# Mutating a minibinder against an NlpC/P60 family protein

The target is an NlpC/P60 family protein from Nocardiaceae.

Target sequence: MPSTHGAQALAAAESKIGSPYVWGATGPNAFDCSGLVQWAYKQAGISVPRTTYDQVNGGSPVDKGSLQPGDLVLFDGANHVGLYAGNGTVVHAPTSGQPVKQAPLDSMPFYAARRY

Starting binder sequence: QNYIKFTKEERKRLLQFLNFVLRSGVISKSIYKKYKKVIKNGTDDEVLKVINEMMDFMRKQYKKAKGDDSEETYSGFRKLMNKYMRHIFKYYQ

In silico complex, binder last:
Amino acid sequence: MPSTHGAQALAAAESKIGSPYVWGATGPNAFDCSGLVQWAYKQAGISVPRTTYDQVNGGSPVDKGSLQPGDLVLFDGANHVGLYAGNGTVVHAPTSGQPVKQAPLDSMPFYAARRY
Amino acid sequence: QNYIKFTKEERKRLLQFLNFVLRSGVISKSIYKKYKKVIKNGTDDEVLKVINEMMDFMRKQYKKAKGDDSEETYSGFRKLMNKYMRHIFKYYQ
């Protein structure tokens, strides 16, 4: 079952679909990948570290088969992060030139998942 | 809008990335000199703008070399930039 904080964070991140990607941005109008996650959880009252490499070490580990909405999904050896949005999708700030959007979970190489 | 801030040490290391961008052929010597001055003496917002402009130049070159807009290409570009950014910044992607 999804946590109340995870659901709140996911809703916050989803409210930012269409926002531009800017490296080094932490919201509320532009984000990088880990900045979106951090900003989203802040709206739920939860502190999440700034970078993917610290985010991958916090919270509790989650198996890919046990993902719940709002879980952090780390991709490419923690080079990238998004929030699990259910139904095999993530919401993320993908890269320069692309907006915050949903993408298939399996379009990126799964590395780890964390529940905060 | 909130952005990261830059220490003096991070600005010094960012000059290494600027040198890489120059060697990659995506900026002129005139632009290099302008960016160097901003990195050394500019505000955090000005430095952030320069970083994002450099990343955009590199992204366009990377995309042209790969010839597509696939997620594999986006992933490859993210890995390349993260290599330099992790070297420069402890707490940023």
């Amino acid at each position: 079952m999804p946590s109340t904080h995870g659901a709140q964070a996911l809703a916050a991140a989803e409210s930012k679909i269409g926002s531009p990607y800017v490296w080094g941005a932490t919201g509320p109008n532009a984000f990088d990948c880990s900045g979106l996650v951090q900003w989203a959880y802040k709206q739920a009252g939860i502190s999440v570290p700034r970078t993917t490499y610290d985010q991958v070490n916090g919270g509790s580990p989650v198996d890919k088969g046990s993902l719940q909405p709002g879980d952090l999904v780390l991709f490419d050896g923690a080079n990238h992060v998004g929030l699990y949005a259910g139904n095999g999708t993530v919401v993320h700030a993908p890269t320069s030139g692309q907006p915050v959007k949903q993408a298939p979970l399996d379009s990126m190489p799964f590395y780890a998942a964390r529940r905060y | 809008q909130n952005y990261i801030k830059f220490t003096k040490e991070e600005r010094k290391r960012l000059l290494q990335f600027l040198n890489f961008v120059l060697r990659s052929g995506v900026i002129s010597k005139s632009i290099y000199k302008k960016y160097k001055k901003v990195i050394k003496n500019g505000t955090d917002d000005e430095v952030l703008k320069v970083i994002n402009e450099m990343m955009d130049f590199m992204r366009k070159q990377y995309k042209k070399a790969k010839g597509d807009d696939s997620e594999e290409t986006y992933s490859g570009f993210r890995k390349l930039m993260n290599k330099y950014m992790r070297h420069i910044f402890k707490y940023y992607q």

All structures and binding outcomes described here are computed predictions, not measurements.

## Glu71Leu

Q: Binder Glu71, in helix 4, only grazes target Ser107. May I ask whether Glu71Leu reduces the binder's hold?

A: Yes, the predicted hold is reduced, so the starting design stays. Leucine grazes the same serine. The contacts offer no explanation, though the lost negative charge may matter.

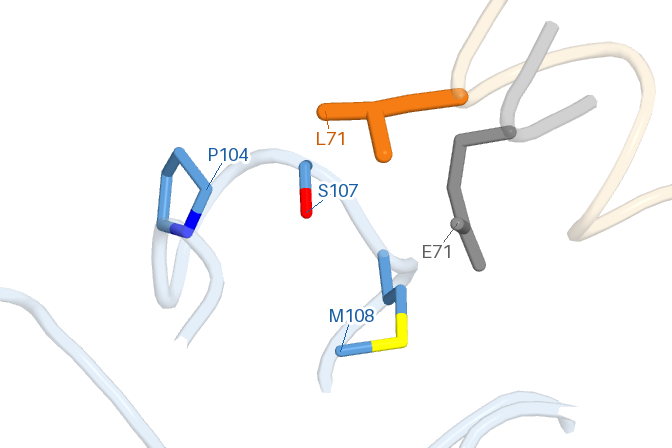
Glu71Leu near target Pro104, Ser107 and Met108, with the old side chain gray, the new one orange and target residues blue. Only one of the repeated predictions is pictured each time, with dashes for its possible hydrogen bonds; the discussion ignores those that don't recur across predictions.

## Lys63Ile

Q: Binder Lys63, in helix 3, has no lasting contact with the target. Would you expect Lys63Ile to loosen the hold?

A: No, it is predicted to tighten it, and this mutant becomes the best design so far. Isoleucine also stays off the target, but binder Arg59, one turn away, gains a hydrogen bond to target Ser96. The benefit may come from repositioning that neighbour.

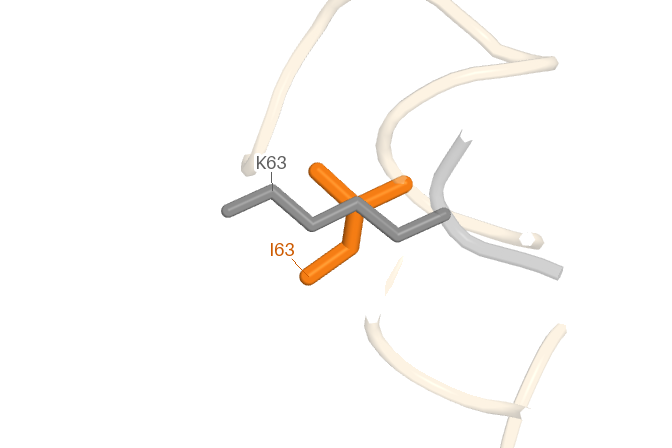
Lys63Ile, with no target residue close enough to draw.

## Leu48Phe

Q: Binder Leu48, in helix 3, rests against target Trp23 and Gly24. Does Leu48Phe weaken binding?

A: Yes, in the prediction it does, so leucine stays. Phenylalanine touches the same residues, but binder Asn2 and Ile4 lose backbone hydrogen bonds to target Thr26 and Gly24, respectively. The larger ring probably crowds the binder's N-terminal loop.

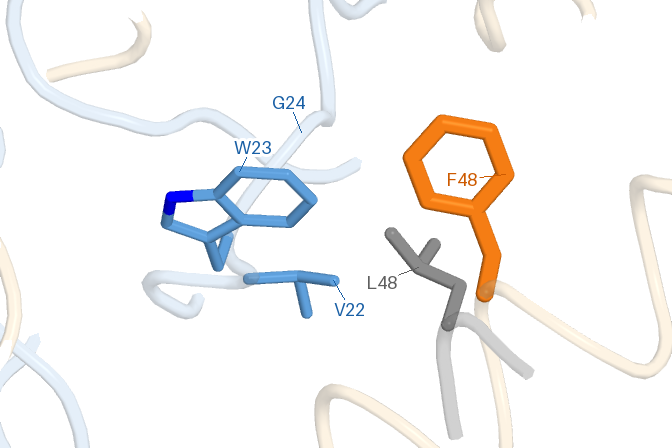
Leu48Phe beside target Val22, Trp23 and Gly24.

## Gln1Asp

Q: Binder Gln1, at the tip of that loop, lies against target Gly27, Asn29 and Ala30 and hydrogen-bonds to their backbones. Could you tell me whether Gln1Asp makes a weaker binder?

A: Yes, it makes a weaker binder by prediction, and is dropped. Aspartate keeps the backbone bonds to target Asn29 and Ala30 and adds one to the Asn29 side chain, but loses the bond to Gly27. It may be too short to span this patch.

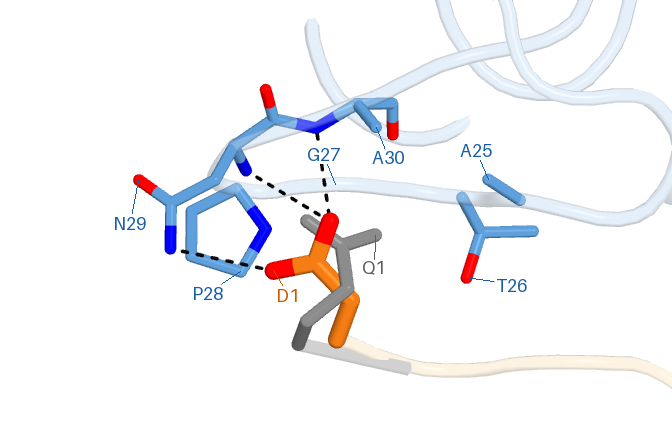
Gln1Asp beside the target stretch from Ala25 to Ala30.

## Arg59Tyr

Q: Binder Arg59, in helix 3, presses against target Ser96 and hydrogen-bonds to its backbone and side chain. Is Arg59Tyr harmful or helpful?

A: Neither, apparently: predicted binding is about the same, and arginine stays. Tyrosine covers target Thr95, Ser96 and Gly97 and bonds to Gln98. Binder Met55 and Glu71 gain contacts while Gln1 loses some, so the changes may cancel.

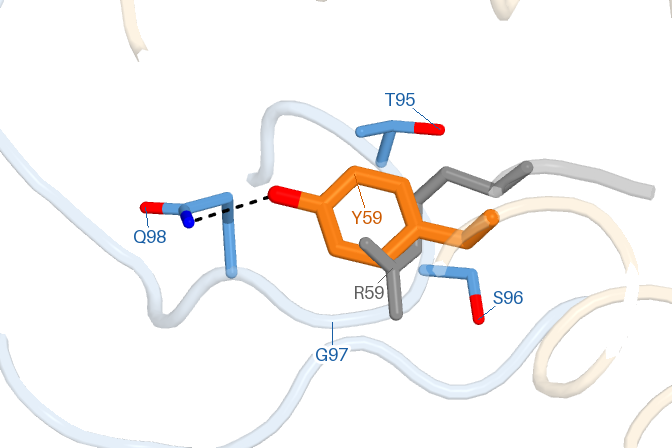
Arg59Tyr beside target Thr95, Ser96, Gly97 and Gln98.

## Tyr91Asp

Q: Binder Tyr91, in the C-terminal loop, just brushes target Thr51. If you don't mind my asking, does Tyr91Asp reduce the hold?

A: No, the modelled hold is essentially unaffected, and the mutation is not kept. Aspartate makes no stable target contact, which suggests the ring contributes little in this design.

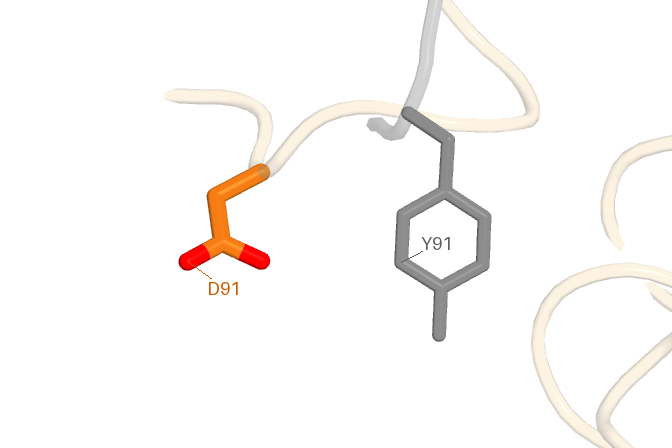
Tyr91Asp, with the old binder laid onto the new pose and no target residue close enough to draw.

## Gln93His

Q: The binder's last residue, Gln93, lightly touches target Thr51 and Tyr53. Would you expect Gln93His to loosen the hold?

A: No, the predicted hold is about the same, and glutamine stays. Histidine skims those residues and target Asp54, probably too lightly to matter.

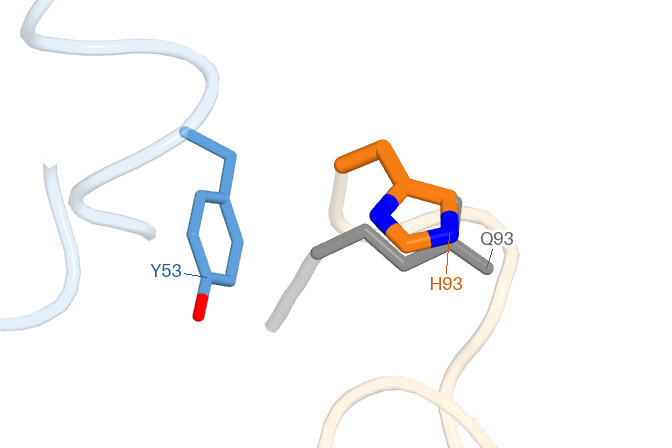
Gln93His near target Tyr53.

## Tyr91Gln

Q: Binder Tyr91 still has only its glancing contact with target Thr51. Does Tyr91Gln weaken binding?

A: No, computed binding looks unaffected, and tyrosine stays. Glutamine brushes the same threonine. With aromatic, acidic and neutral polar residues faring alike, this position seems tolerant.

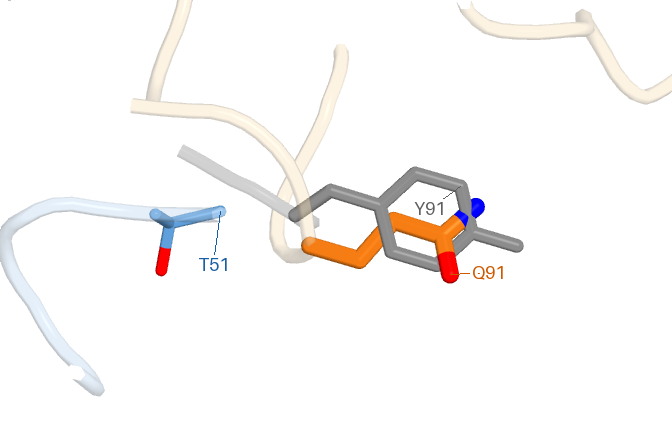
Tyr91Gln near target Thr51.

## Phe6Tyr

Q: Binder Phe6, in the N-terminal loop, sits against target Trp23. I wonder, does Phe6Tyr make a weaker binder?

A: Yes, a far weaker one is predicted, so phenylalanine stays. Tyrosine hardly reaches target Trp23, and binder Gln1 loses bonds to target Gly27 and Asn29, although binder Arg59 gains contact with target Gly97. The added hydroxyl probably fits poorly among the hydrophobic side chains surrounding the tryptophan.

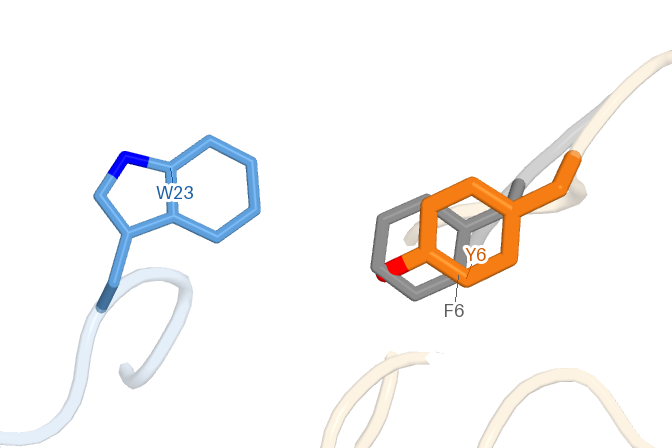
Phe6Tyr beside target Trp23.

## Gln1Tyr

Q: Binder Gln1 still bonds to the backbones of target Gly27, Asn29 and Ala30. Is Gln1Tyr harmful or helpful?

A: Harmful, the prediction says, and it is dropped. Tyrosine only skims target Thr26 and Gly27, and binder Asn2 loses its backbone bonds to both. The ring apparently cannot replace the amide's bonds and may displace its neighbour too.

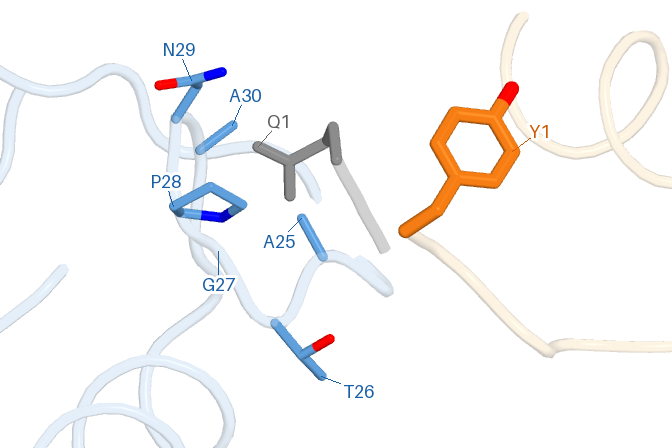
Gln1Tyr beside the target stretch from Ala25 to Ala30.

## Met58Leu

Q: Binder Met58, in helix 3, makes no persistent target contact. May I ask whether Met58Leu reduces the hold?

A: No, the predicted hold becomes firmer, and Met58Leu joins Lys63Ile in the best design so far. Leucine does not engage the target either, but binder Arg59 and Tyr74 now meet target Gly97, and binder Glu71 bonds to target Gln98. Meanwhile, binder Gln1 gives up its bonds to target Gly27 and Asn29. Leucine may adjust the binder's internal packing in favour of the target loop around Gly97.

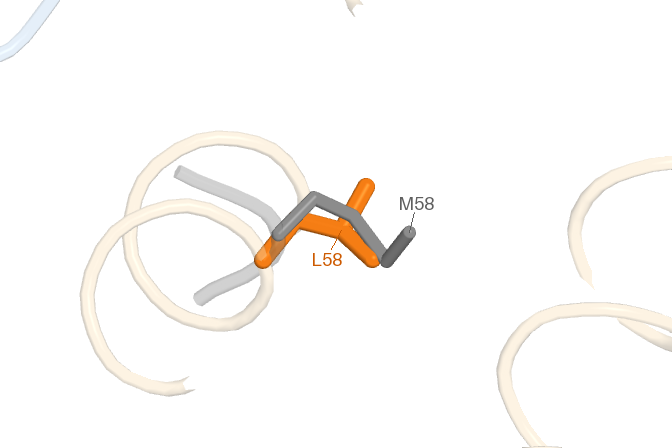
Met58Leu, with no target residue close enough to draw.

## Asn52Tyr

Q: Binder Asn52, in helix 3, lies against target Trp23 and hydrogen-bonds to its backbone. Would you expect Asn52Tyr to loosen the hold?

A: Yes, the predicted hold loosens greatly, and asparagine stays. The mutant cannot be placed reliably on the target, so its contacts are unknown. A bulky ring plausibly has no room where the small amide reaches the backbone.

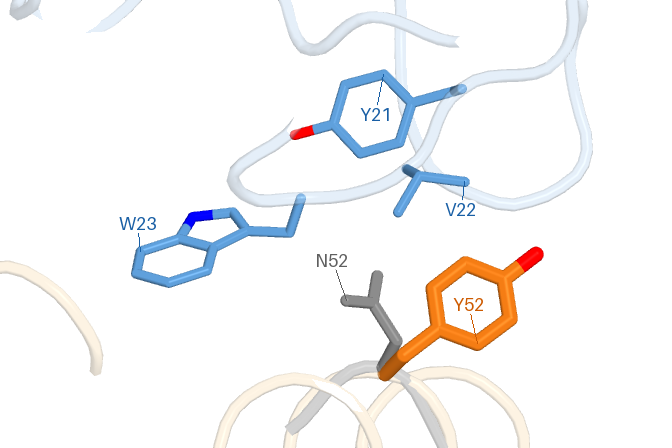
Asn52Tyr laid onto the earlier design's pose, near target Tyr21, Val22 and Trp23.

## Arg86Lys

Q: Binder Arg86, in helix 4, makes only faint contact with target Tyr53 and Asn79. Does Arg86Lys weaken binding?

A: Yes, it is predicted to, so arginine stays. Lysine keeps the charge and both faint contacts, and binder Tyr74 gains contact with target Thr95. These contacts do not account for the decline.

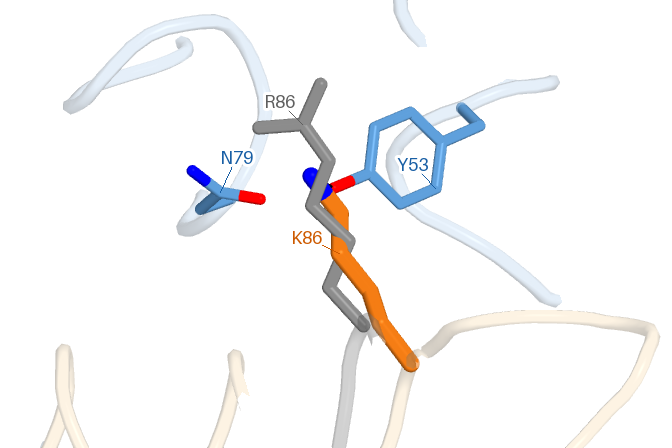
Arg86Lys near target Tyr53 and Asn79.

## Arg78Trp

Q: Binder Arg78, in helix 4, nestles against target His80, Thr95 and Met108. Might you tell me whether Arg78Trp makes a weaker binder?

A: Yes, a much weaker one in the prediction, and it is dropped. No trustworthy bound arrangement emerges. Rigid, broad tryptophan probably cannot follow the path of the flexible arginine, and it also removes a charge.

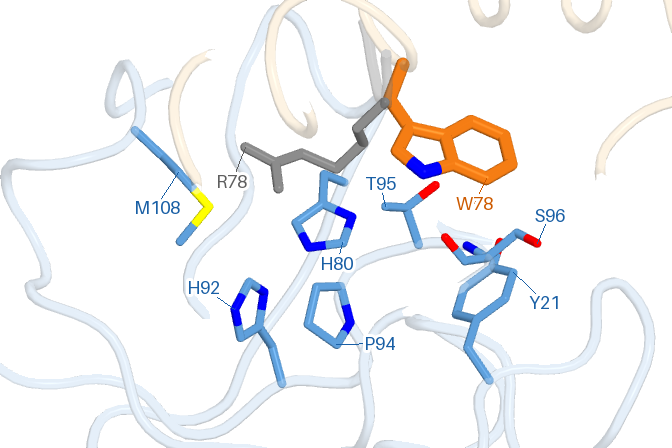
Arg78Trp laid onto the earlier design's pose, near target residues including His80, Thr95 and Met108.

## Gln1Asp with Met58Leu in place

Q: In the best design so far, binder Gln1 now bonds only to target Thr26, through its own backbone. Is Gln1Asp harmful or helpful here?

A: Neither, apparently: modelled binding is about equal, and glutamine stays. Aspartate grazes target Thr26, and binder Asn82 loses its packing against target Asn79. The same mutation hurts before Met58Leu, but the glutamine side chain now presumably has little left to lose. A mutation's effect depends on the design that receives it.

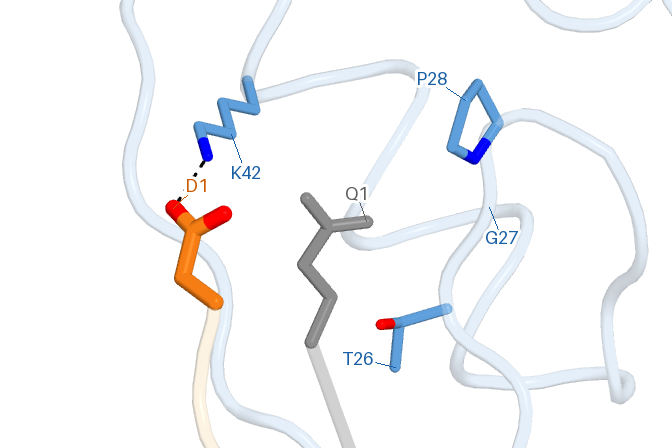
Gln1Asp near target Thr26, Gly27, Pro28 and Lys42.

## Ile51Gln

Q: Binder Ile51, in helix 3, packs against target Trp23. If I may ask, does Ile51Gln reduce the hold?

A: Yes, the predicted hold is sharply reduced, so isoleucine stays. Glutamine still meets the tryptophan, but binder Phe6 no longer does, and binder Arg78 loses contact with target Met108. A polar amide likely disrupts the hydrophobic pocket even while keeping its own contact.

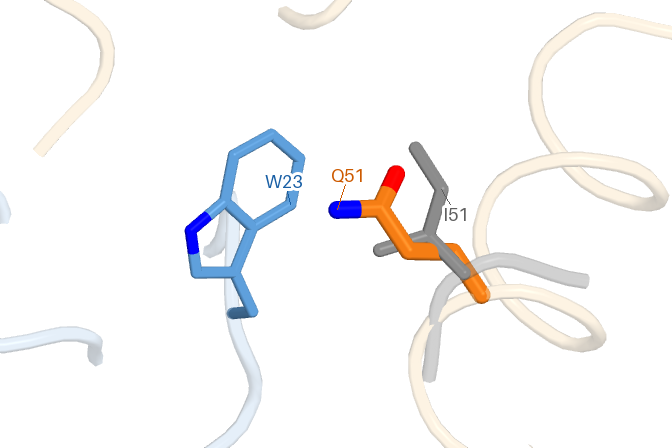
Ile51Gln beside target Trp23.

## Glu71Gln

Q: Binder Glu71 now hydrogen-bonds to target Gln98 and forms a salt bridge with target Lys101. Would you expect Glu71Gln to loosen the hold?

A: Yes, the computed hold loosens, and glutamate stays. Glutamine hydrogen-bonds to both partners but cannot form the salt bridge. Binder Gln1 regains bonds to target Gly27 and Asn29, while binder Arg78 leaves target Met108. Since both leucine and glutamine fare worse than glutamate here, the negative charge probably matters.

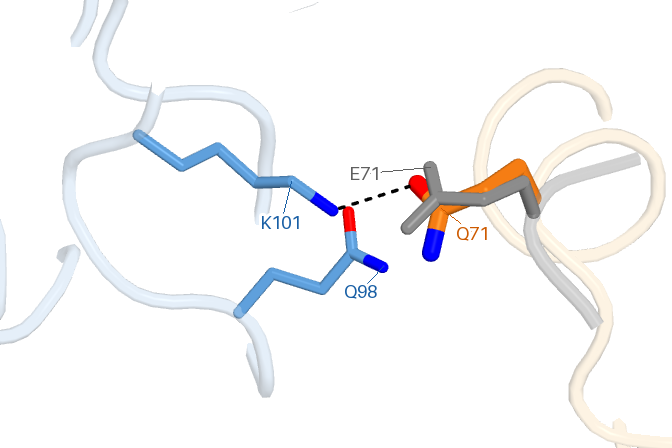
Glu71Gln beside target Gln98 and Lys101.

## The resulting design

The best design overall carries Lys63Ile and Met58Leu and is predicted to bind far better than the starting binder.

Final binder sequence: QNYIKFTKEERKRLLQFLNFVLRSGVISKSIYKKYKKVIKNGTDDEVLKVINEMMDFLRKQYIKAKGDDSEETYSGFRKLMNKYMRHIFKYYQ

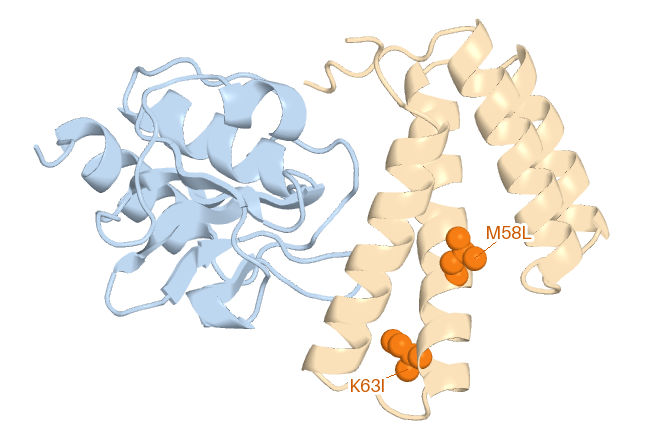
The final complex, with the target pale blue, the binder pale orange and the Met58Leu and Lys63Ile side chains as orange spheres.

## What this target wants from a binder

The predictions favor a snug hydrophobic pocket around target Trp23, formed by binder Ile4, Phe6, Leu48, Ile51, Met55, Met85 and Phe89, with the small amide of Asn52 bonding to the tryptophan's backbone. They disfavor added polarity at binder positions 6 and 51, and aromatic bulk at 48 and 52.

A second patch involves target Ser96, Gly97, Gln98 and Lys101, met by binder Asp56, Arg59, Glu71 and Tyr74. Here the predictions favor an acidic residue at 71 and accept arginine or tyrosine at 59. They strongly prefer arginine to tryptophan at binder position 78, against target His80, Thr95 and Met108, and also prefer arginine to lysine at 86.

Binder positions 91 and 93 tolerate the substitutions tried, while glutamine at position 1 seems to matter when its side chain is engaged. Both predicted gains come from branched hydrophobic residues at 58 and 63, which make no lasting target contact. The predictions therefore favor preserving the main contact residues and refining the helix that supports them.